# Design review: a nanobody against ribosomal protein bL12

The starting design is a 119-residue nanobody that rests all three CDRs and part of its framework on a patch of helices and strands in large ribosomal subunit protein bL12 from Xylella fastidiosa. All structures and binding effects here are computed rather than measured, and may be mistaken.

Target sequence: MSLTNEKIVEAIAEKSIMEVMELVKAIEDRFGVSAAAPVMVSGSAAAAAPVEEQTEFTVTLKEAGAKKVEVIKAVRAVTGLGLKEAKDLTEAGGILKEAVSKEEAEKIKKELEAAGATVEVK

Starting design: EVQLVESGGGVVQPGGSLRLSCAASGFTKRPRNAYWYRQAAGIERELIASIISGEPGKYVDSVKGRFTISRDNSENTMYLQMNSLRAEDTGLYYCATIYFVRGYASLVWGQGTLVTVSS

Structure prediction before any mutation:
Amino acid sequence: MSLTNEKIVEAIAEKSIMEVMELVKAIEDRFGVSAAAPVMVSGSAAAAAPVEEQTEFTVTLKEAGAKKVEVIKAVRAVTGLGLKEAKDLTEAGGILKEAVSKEEAEKIKKELEAAGATVEVK
Amino acid sequence: EVQLVESGGGVVQPGGSLRLSCAASGFTKRPRNAYWYRQAAGIERELIASIISGEPGKYVDSVKGRFTISRDNSENTMYLQMNSLRAEDTGLYYCATIYFVRGYASLVWGQGTLVTVSS
Repeated sequence: MSLTNEKIVEAIAEKSIMEVMELVKAIEDRFGVSAAAPVMVSGSAAAAAPVEEQTEFTVTLKEAGAKKVEVIKAVRAVTGLGLKEAKDLTEAGGILKEAVSKEEAEKIKKELEAAGATVEVK
Repeated sequence: EVQLVESGGGVVQPGGSLRLSCAASGFTKRPRNAYWYRQAAGIERELIASIISGEPGKYVDSVKGRFTISRDNSENTMYLQMNSLRAEDTGLYYCATIYFVRGYASLVWGQGTLVTVSS
């Protein structure tokens, strides 16, 4: 009868770091493989995560402006939506892209502003 | 699995009121914008109201002043309050939002809720 994964994890949690490293080596020898870095269990203090700069941006159409036809064209190009849906989105406003880089978001914003739209990147 | 579920439709007399609800589930981020569409018999589905987070709702002229779009920030639910209903408001009412998969956008729709305005 084999040990469950939970039981194995509990046994490892009771060991010191040196004992865990010896266990990893024994596993490598038994199975003829090289494991990644040793697993740290219990008592490990993760370094405080650095404050990350925002890497994903959302581009939102706020106002279409006077040149609706030009904005609809840009919205179709940015979103990939059909003509009907792009026209609806242009008139209603809303998210055009999400989870894009700052550079891509600013490019989209510039293209839409050139067509006369008001766009928010955040 | 993202889903939108409309509710609150029914039969009402002209001049009456209904409140439609659109419950969103399965989204990893709360939808930031939402749309209401309606479809009368023999007509294309038309956009009638929209809202984006932090902004007032927008409306087509035929419903402006009678319908109010709103959302509950805590319940991930959007509403359409319909007042002074008229026979021409009869139709199937859908909510929708934009959903993105790997940079591609598509509209996600609910099943629709039927509103009938008759004397």

Numbering runs sequentially along each chain, without an antibody scheme. On the strand side, binder R32, N33, I52 and F100 cover the target stretch from G94 to E98, while binder E55 and K58 reach target K62. On the helical side, binder Y35, Y37, L47, I98 and L107 lie over target E85, D88, L89 and A92. Backbone hydrogen bonds tie binder G103 to target K97 and binder A105 to target T79.

Each trial mutates the incumbent, the best binder so far, which is initially the starting design.

## Trial 1: N33M, E55D, F100Y

Binder N33 lies against target G94 and I95, E55 forms a salt bridge with target K62, and F100 covers target I95 through E98. Predicted binding after these mutations is about unchanged, so the incumbent stays. The new residues keep those contacts, and Y100 adds hydrogen bonds to the target backbone at I95 and L96. Binder K58 loses its hydrogen bond, possibly offsetting the additions.

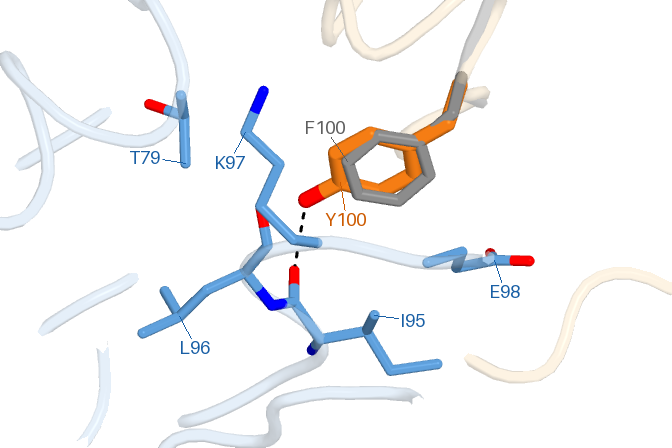
F100Y beside target I95 through E98, with the old side chain gray, the new one orange and target residues blue. The close-ups each come from a single predicted structure, whose polar contacts are dashed; the text goes by what most predictions agree on, which may be fewer bonds.

## Trial 2: N33W, E55D, K58Y

N33 touches target G94 and I95, while E55 and K58 engage the side chain and backbone of target K62. For this variant, modelled affinity stays level with the incumbent, which is retained. W33 extends to target T60 and G93, Y58 moves onto target E91 and A92, and D55 makes no lasting contact. The added packing may compensate for releasing K62.

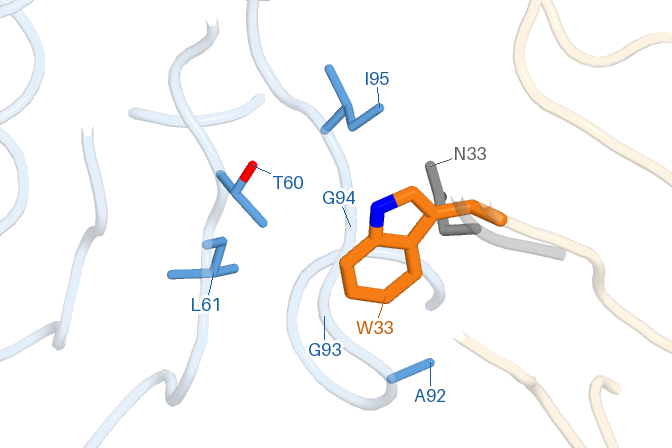
N33W with target T60, G93, G94 and I95.

## Trial 3: Y35T, E55F, G103E

Y35 rests on target L89 and A92 and hydrogen-bonds to the G93 backbone; E55 pairs with target K62, and G103 bonds to target K97. Computed affinity declines sharply. The binder cannot be placed reliably, so losing the tyrosine's ring and hydroxyl is only one plausible cause.

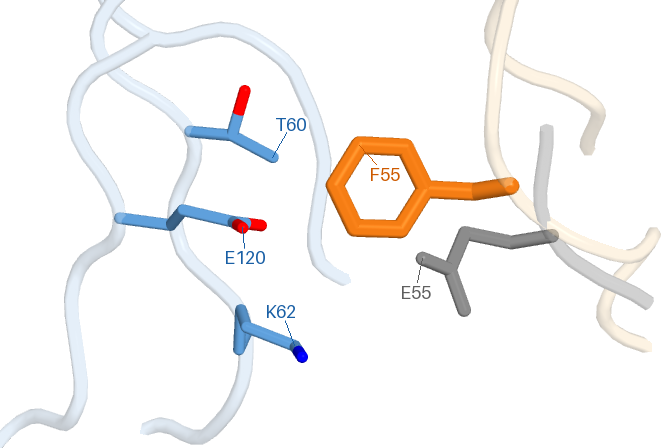
E55F with target T60, K62 and E120.

## Trial 4: I52N, F100W, S106I

I52 sits against target G94, F100 spans target I95 through E98, and S106 grazes target L81. These mutations are expected to weaken binding. No dependable pose emerges to show whether polar asparagine, bulky tryptophan or the new isoleucine is responsible.

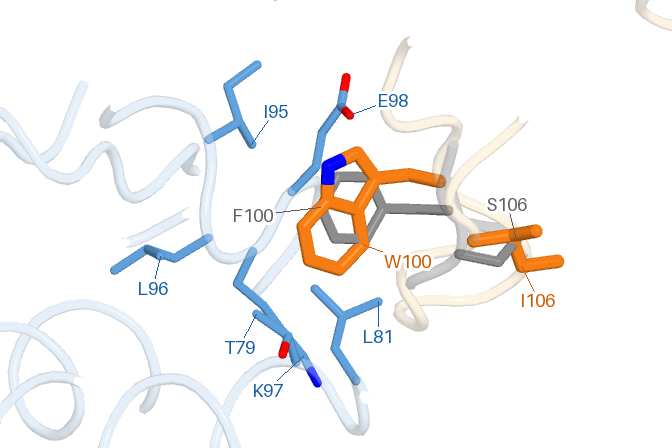
F100W and S106I with target T79, L81 and I95 through E98.

## Trial 5: K58S, G103D

K58 hydrogen-bonds to the backbone of target K62, and G103 uses its own backbone to bond to target K97. Predicted binding after the pair is slightly reduced. S58 makes no stable contact. D103 keeps the backbone bond but brings a negative charge near target E104, so repulsion may contribute.

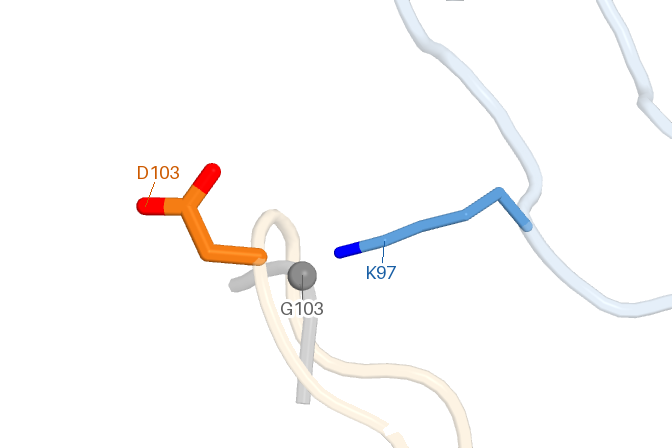
G103D beside target K97.

## Trial 6: K58W, A105Q, L107H

K58 bonds to the target K62 backbone, A105 bonds to target T79 and nestles against it and L81, and L107 touches target E85. Modelled affinity falls far below the incumbent's. The resulting pose is uncertain; glutamine may be too large for the alanine's site, but that mutation is not isolated.

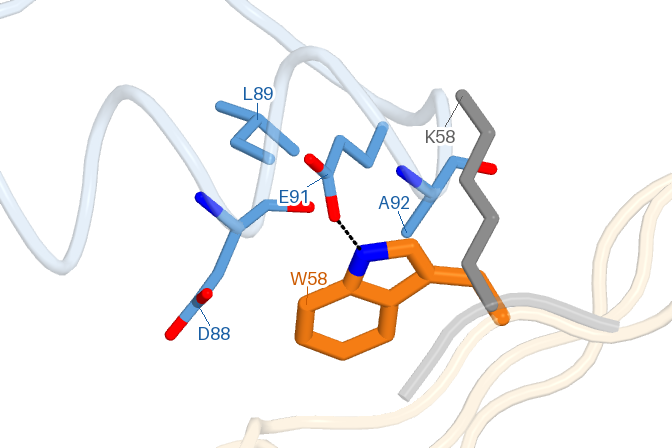
K58W near target D88, L89, E91 and A92, with the old binder laid onto the new pose.

## Trial 7: Y35T, I98M, Y104T

Binder Y35 and I98 share target L89, Y35 also meets target A92 and G93, and Y104 just brushes target T79. For this variant, computed affinity declines. As in trial 3, no reliable placement is found, which casts suspicion on the shared Y35T.

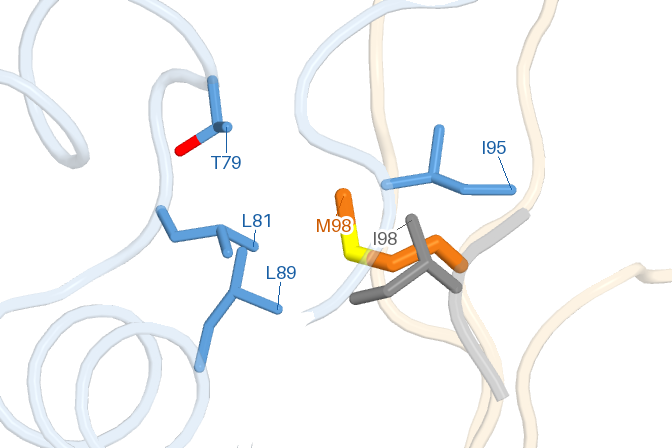
I98M with target T79, L81, L89 and I95.

## Trial 8: I52V, E55G, V101P

I52 touches target G94, E55 pairs with target K62, and V101 has no regular partner. These mutations are expected to leave binding about as it is, and are not kept. V52 still reaches G94, G55 gives up the salt bridge, and binder R32 gains a hydrogen bond to target T58. The salt bridge appears dispensable.

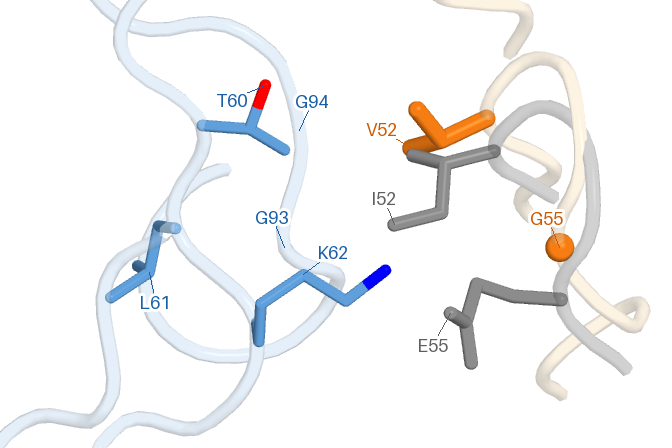
I52V and E55G with target T60, K62, G93 and G94.

## Trial 9: N33Q, L107F

N33 lies on target G94 and I95, and L107 on target E85. Predicted binding after the pair is improved, and this variant becomes the incumbent. Both positions keep their contacts, while Q33 adds a hydrogen bond to the I95 backbone and F107 reaches target L81. Binder R32 also bonds to target T58. The longer amide and broader hydrophobic ring could each help, but their contributions cannot be separated.

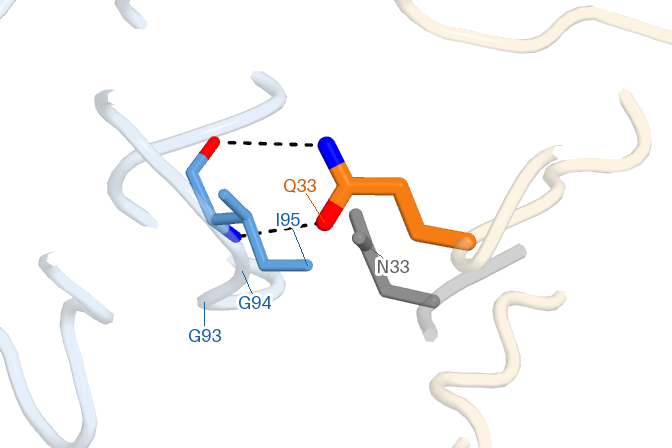
N33Q with target G93, G94 and I95.

## Trial 10: E55L, Y104L, S106E

E55 bridges to target K62, while Y104 and S106 only skim target T79 and L81, respectively. Modelled affinity rises slightly, and all three mutations carry forward. L55 has no settled contact, and L104 and E106 remain peripheral. Binder Y35 regains its starting contacts with target A92 and G93, so the small benefit may be indirect.

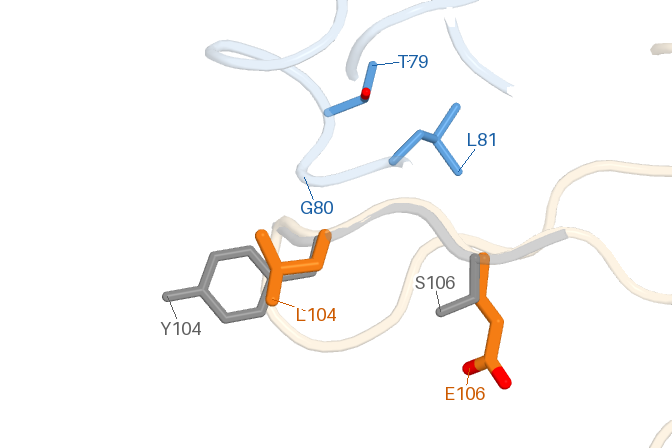
Y104L and S106E with target T79, G80 and L81.

## Trial 11: R32N, K58F

R32 now bonds to target T58, leans on I95 and forms a salt bridge with E98. Binder K58 bonds to the target backbone at K62 and A92. Computed affinity holds steady, and the incumbent remains. N32 keeps only I95, and F58 settles on target E91 and A92. Binder K29 takes over the E98 salt bridge, which may cushion the loss of arginine.

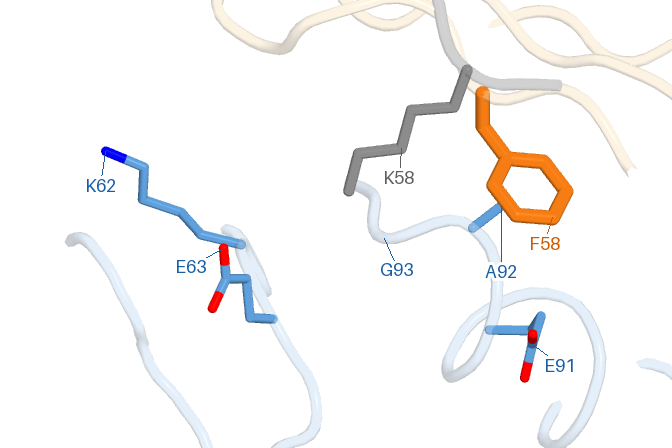
K58F with target K62, E91 and A92.

## Trial 12: F100H, G103F, L104Y

F100 covers target I95, L96 and E98, G103 bonds to target K97, and L104 grazes target T79 and G80. This set is expected to weaken binding. H100 adds hydrogen bonds along the strand, but F103 loses the backbone bond and binder R32 loses its salt bridge. Those losses may outweigh the new polar contacts, which must also pay for displacing water.

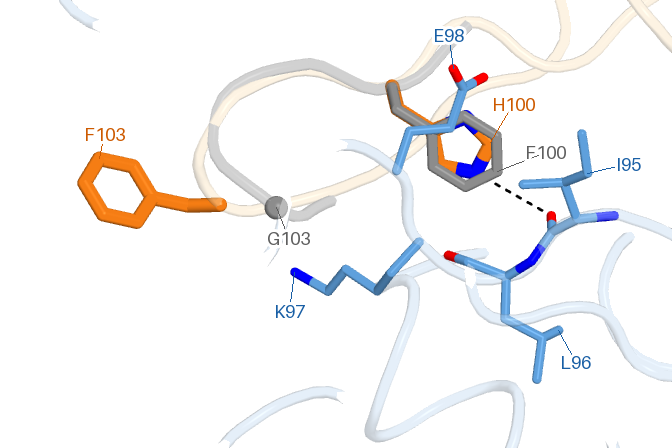
F100H and G103F by target I95 through E98, with the old binder superposed on the new pose.

## Trial 13: K29G, R32L, F100Y

K29 has no stable partner, R32 engages target T58, I95 and E98, and F100 lies along the same I95 strand. Predicted binding after these mutations is reduced. Y100 repeats its backbone bonds from trial 1, but L32 disengages, and binder Q33 and I52 leave target G94. Lost packing may explain the decline, even though binder R30 picks up E98.

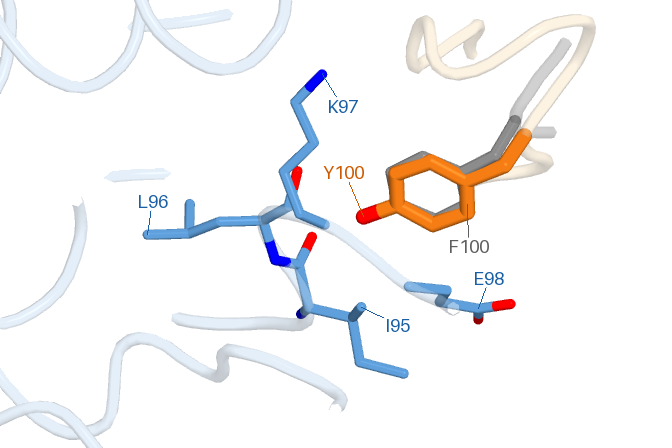
F100Y with target I95, L96, K97 and E98.

## Trial 14: Q33Y, Y35G, F100R

Q33 holds target G94 and I95, Y35 holds target A92 and G93, and F100 covers target I95, L96 and E98. Modelled affinity falls steeply relative to the incumbent. The pose is too uncertain to interpret, though replacing these central residues together probably disrupts the core of the interface.

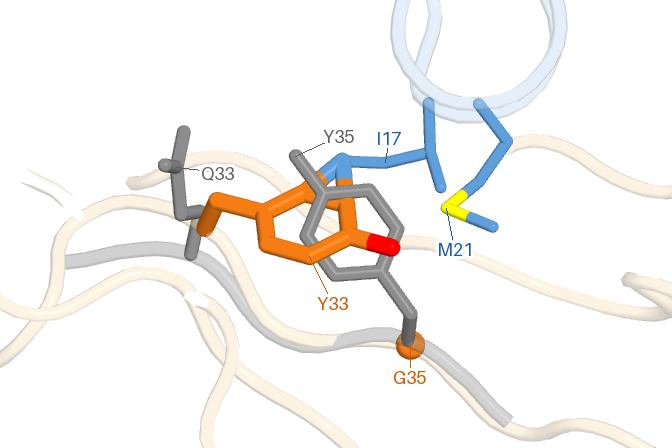
Q33Y and Y35G with target I17 and M21, with the old binder overlaid on the new pose.

## Trial 15: P31I, G57P, Y99R

None of binder P31, G57 and Y99 touches the target consistently. For this variant, computed affinity improves greatly, and it becomes the incumbent. The new residues make no steady contact either. Binder F100 adds target K97, while R32 releases target T58 and Q33 releases target G94. These shifts do not explain so large a gain; altered loop shape or stiffness is one possibility.

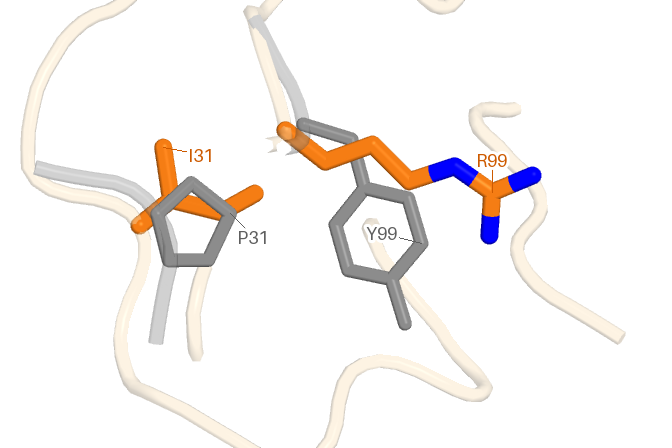
P31I and Y99R, with no target residue close enough to draw.

## Trial 16: K29L, S53G

K29 lightly touches target E98, and S53 has no regular contact. The pair is expected to weaken binding. Neither new residue engages the target, while binder R30 and R32 gain salt bridges to target E19 and E22, outside the usual patch. The contacts leave the cause unclear.

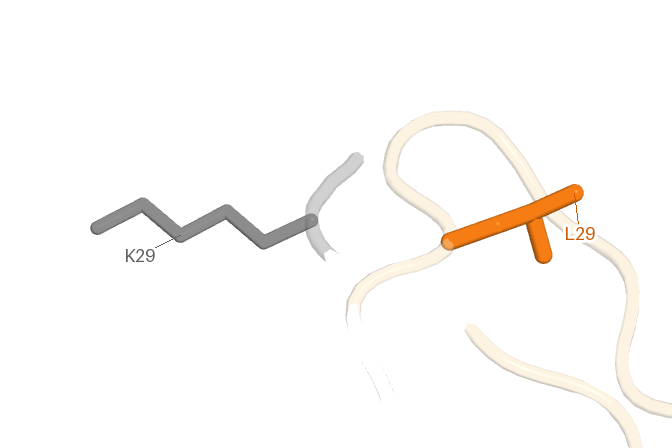
K29L, with the old binder laid onto the new pose and no target residue near enough to draw.

## Trial 17: R32V, Q33F, S50W

R32 meets target I95 and E98, Q33 packs against I95 and bonds to its backbone, and S50 grazes target A92. Predicted binding after these mutations is greatly reduced. W50 packs against and bonds to A92, but V32 disengages, F33 loses the hydrogen bond, and binder L47 and K58 lose contacts. Missing polar anchors and crowding by tryptophan are both plausible causes.

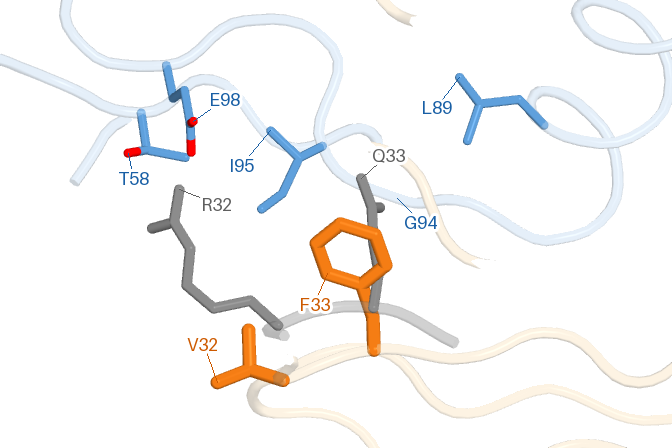
Q33F and R32V with target T58, G94, I95 and E98.

## The best design and what the target favors

The best design comes from trial 15 and is predicted to bind far better than the start. It carries P31I, N33Q, E55L, G57P, Y99R, Y104L, S106E and L107F.

Final design: EVQLVESGGGVVQPGGSLRLSCAASGFTKRIRQAYWYRQAAGIERELIASIISGLPPKYVDSVKGRFTISRDNSENTMYLQMNSLRAEDTGLYYCATIRFVRGLAEFVWGQGTLVTVSS

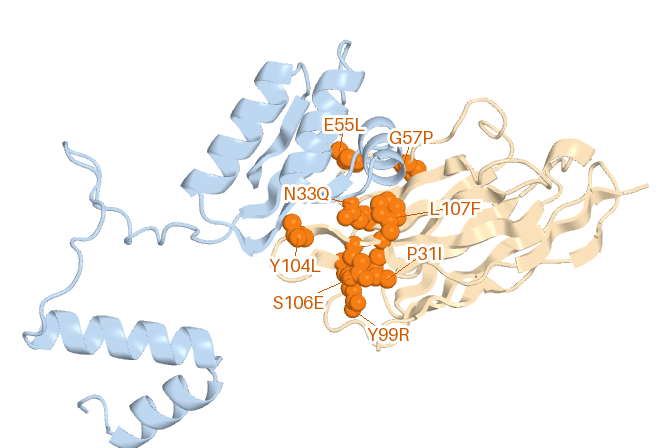
The final complex, with the target pale blue, the binder pale orange and side chains that differ from the start as orange spheres.

Along the target stretch from G93 to E98, the predictions favor packing combined with backbone hydrogen bonds. Binder F100 supplies an aromatic face, I52 an aliphatic contact, Q33 an amide that reaches the I95 backbone, and R32 a positive charge for E98. Binder Y35 links target A92 and G93, and every variant lacking it loses a reliable pose.

On the helical side, the favored design sets hydrophobic I98 against target L89 and aromatic F107 against target L81 and E85. Binder Y37 and L47, both untested, meet target D88. Small binder residues at 103 and 105 appear to suit the backbone bonds to target K97 and T79. Binder position 55 needs no salt bridge, and 58 tolerates phenylalanine or tyrosine in the combinations tried. Binder I31, P57 and R99 are best kept together despite lacking steady contacts.

The predictions argue against shrinking Y35, placing acid or bulk at 103, enlarging 50 or 105, and replacing R32 with a hydrophobic residue. Each warning rests on mutations made in combination, so none is established alone.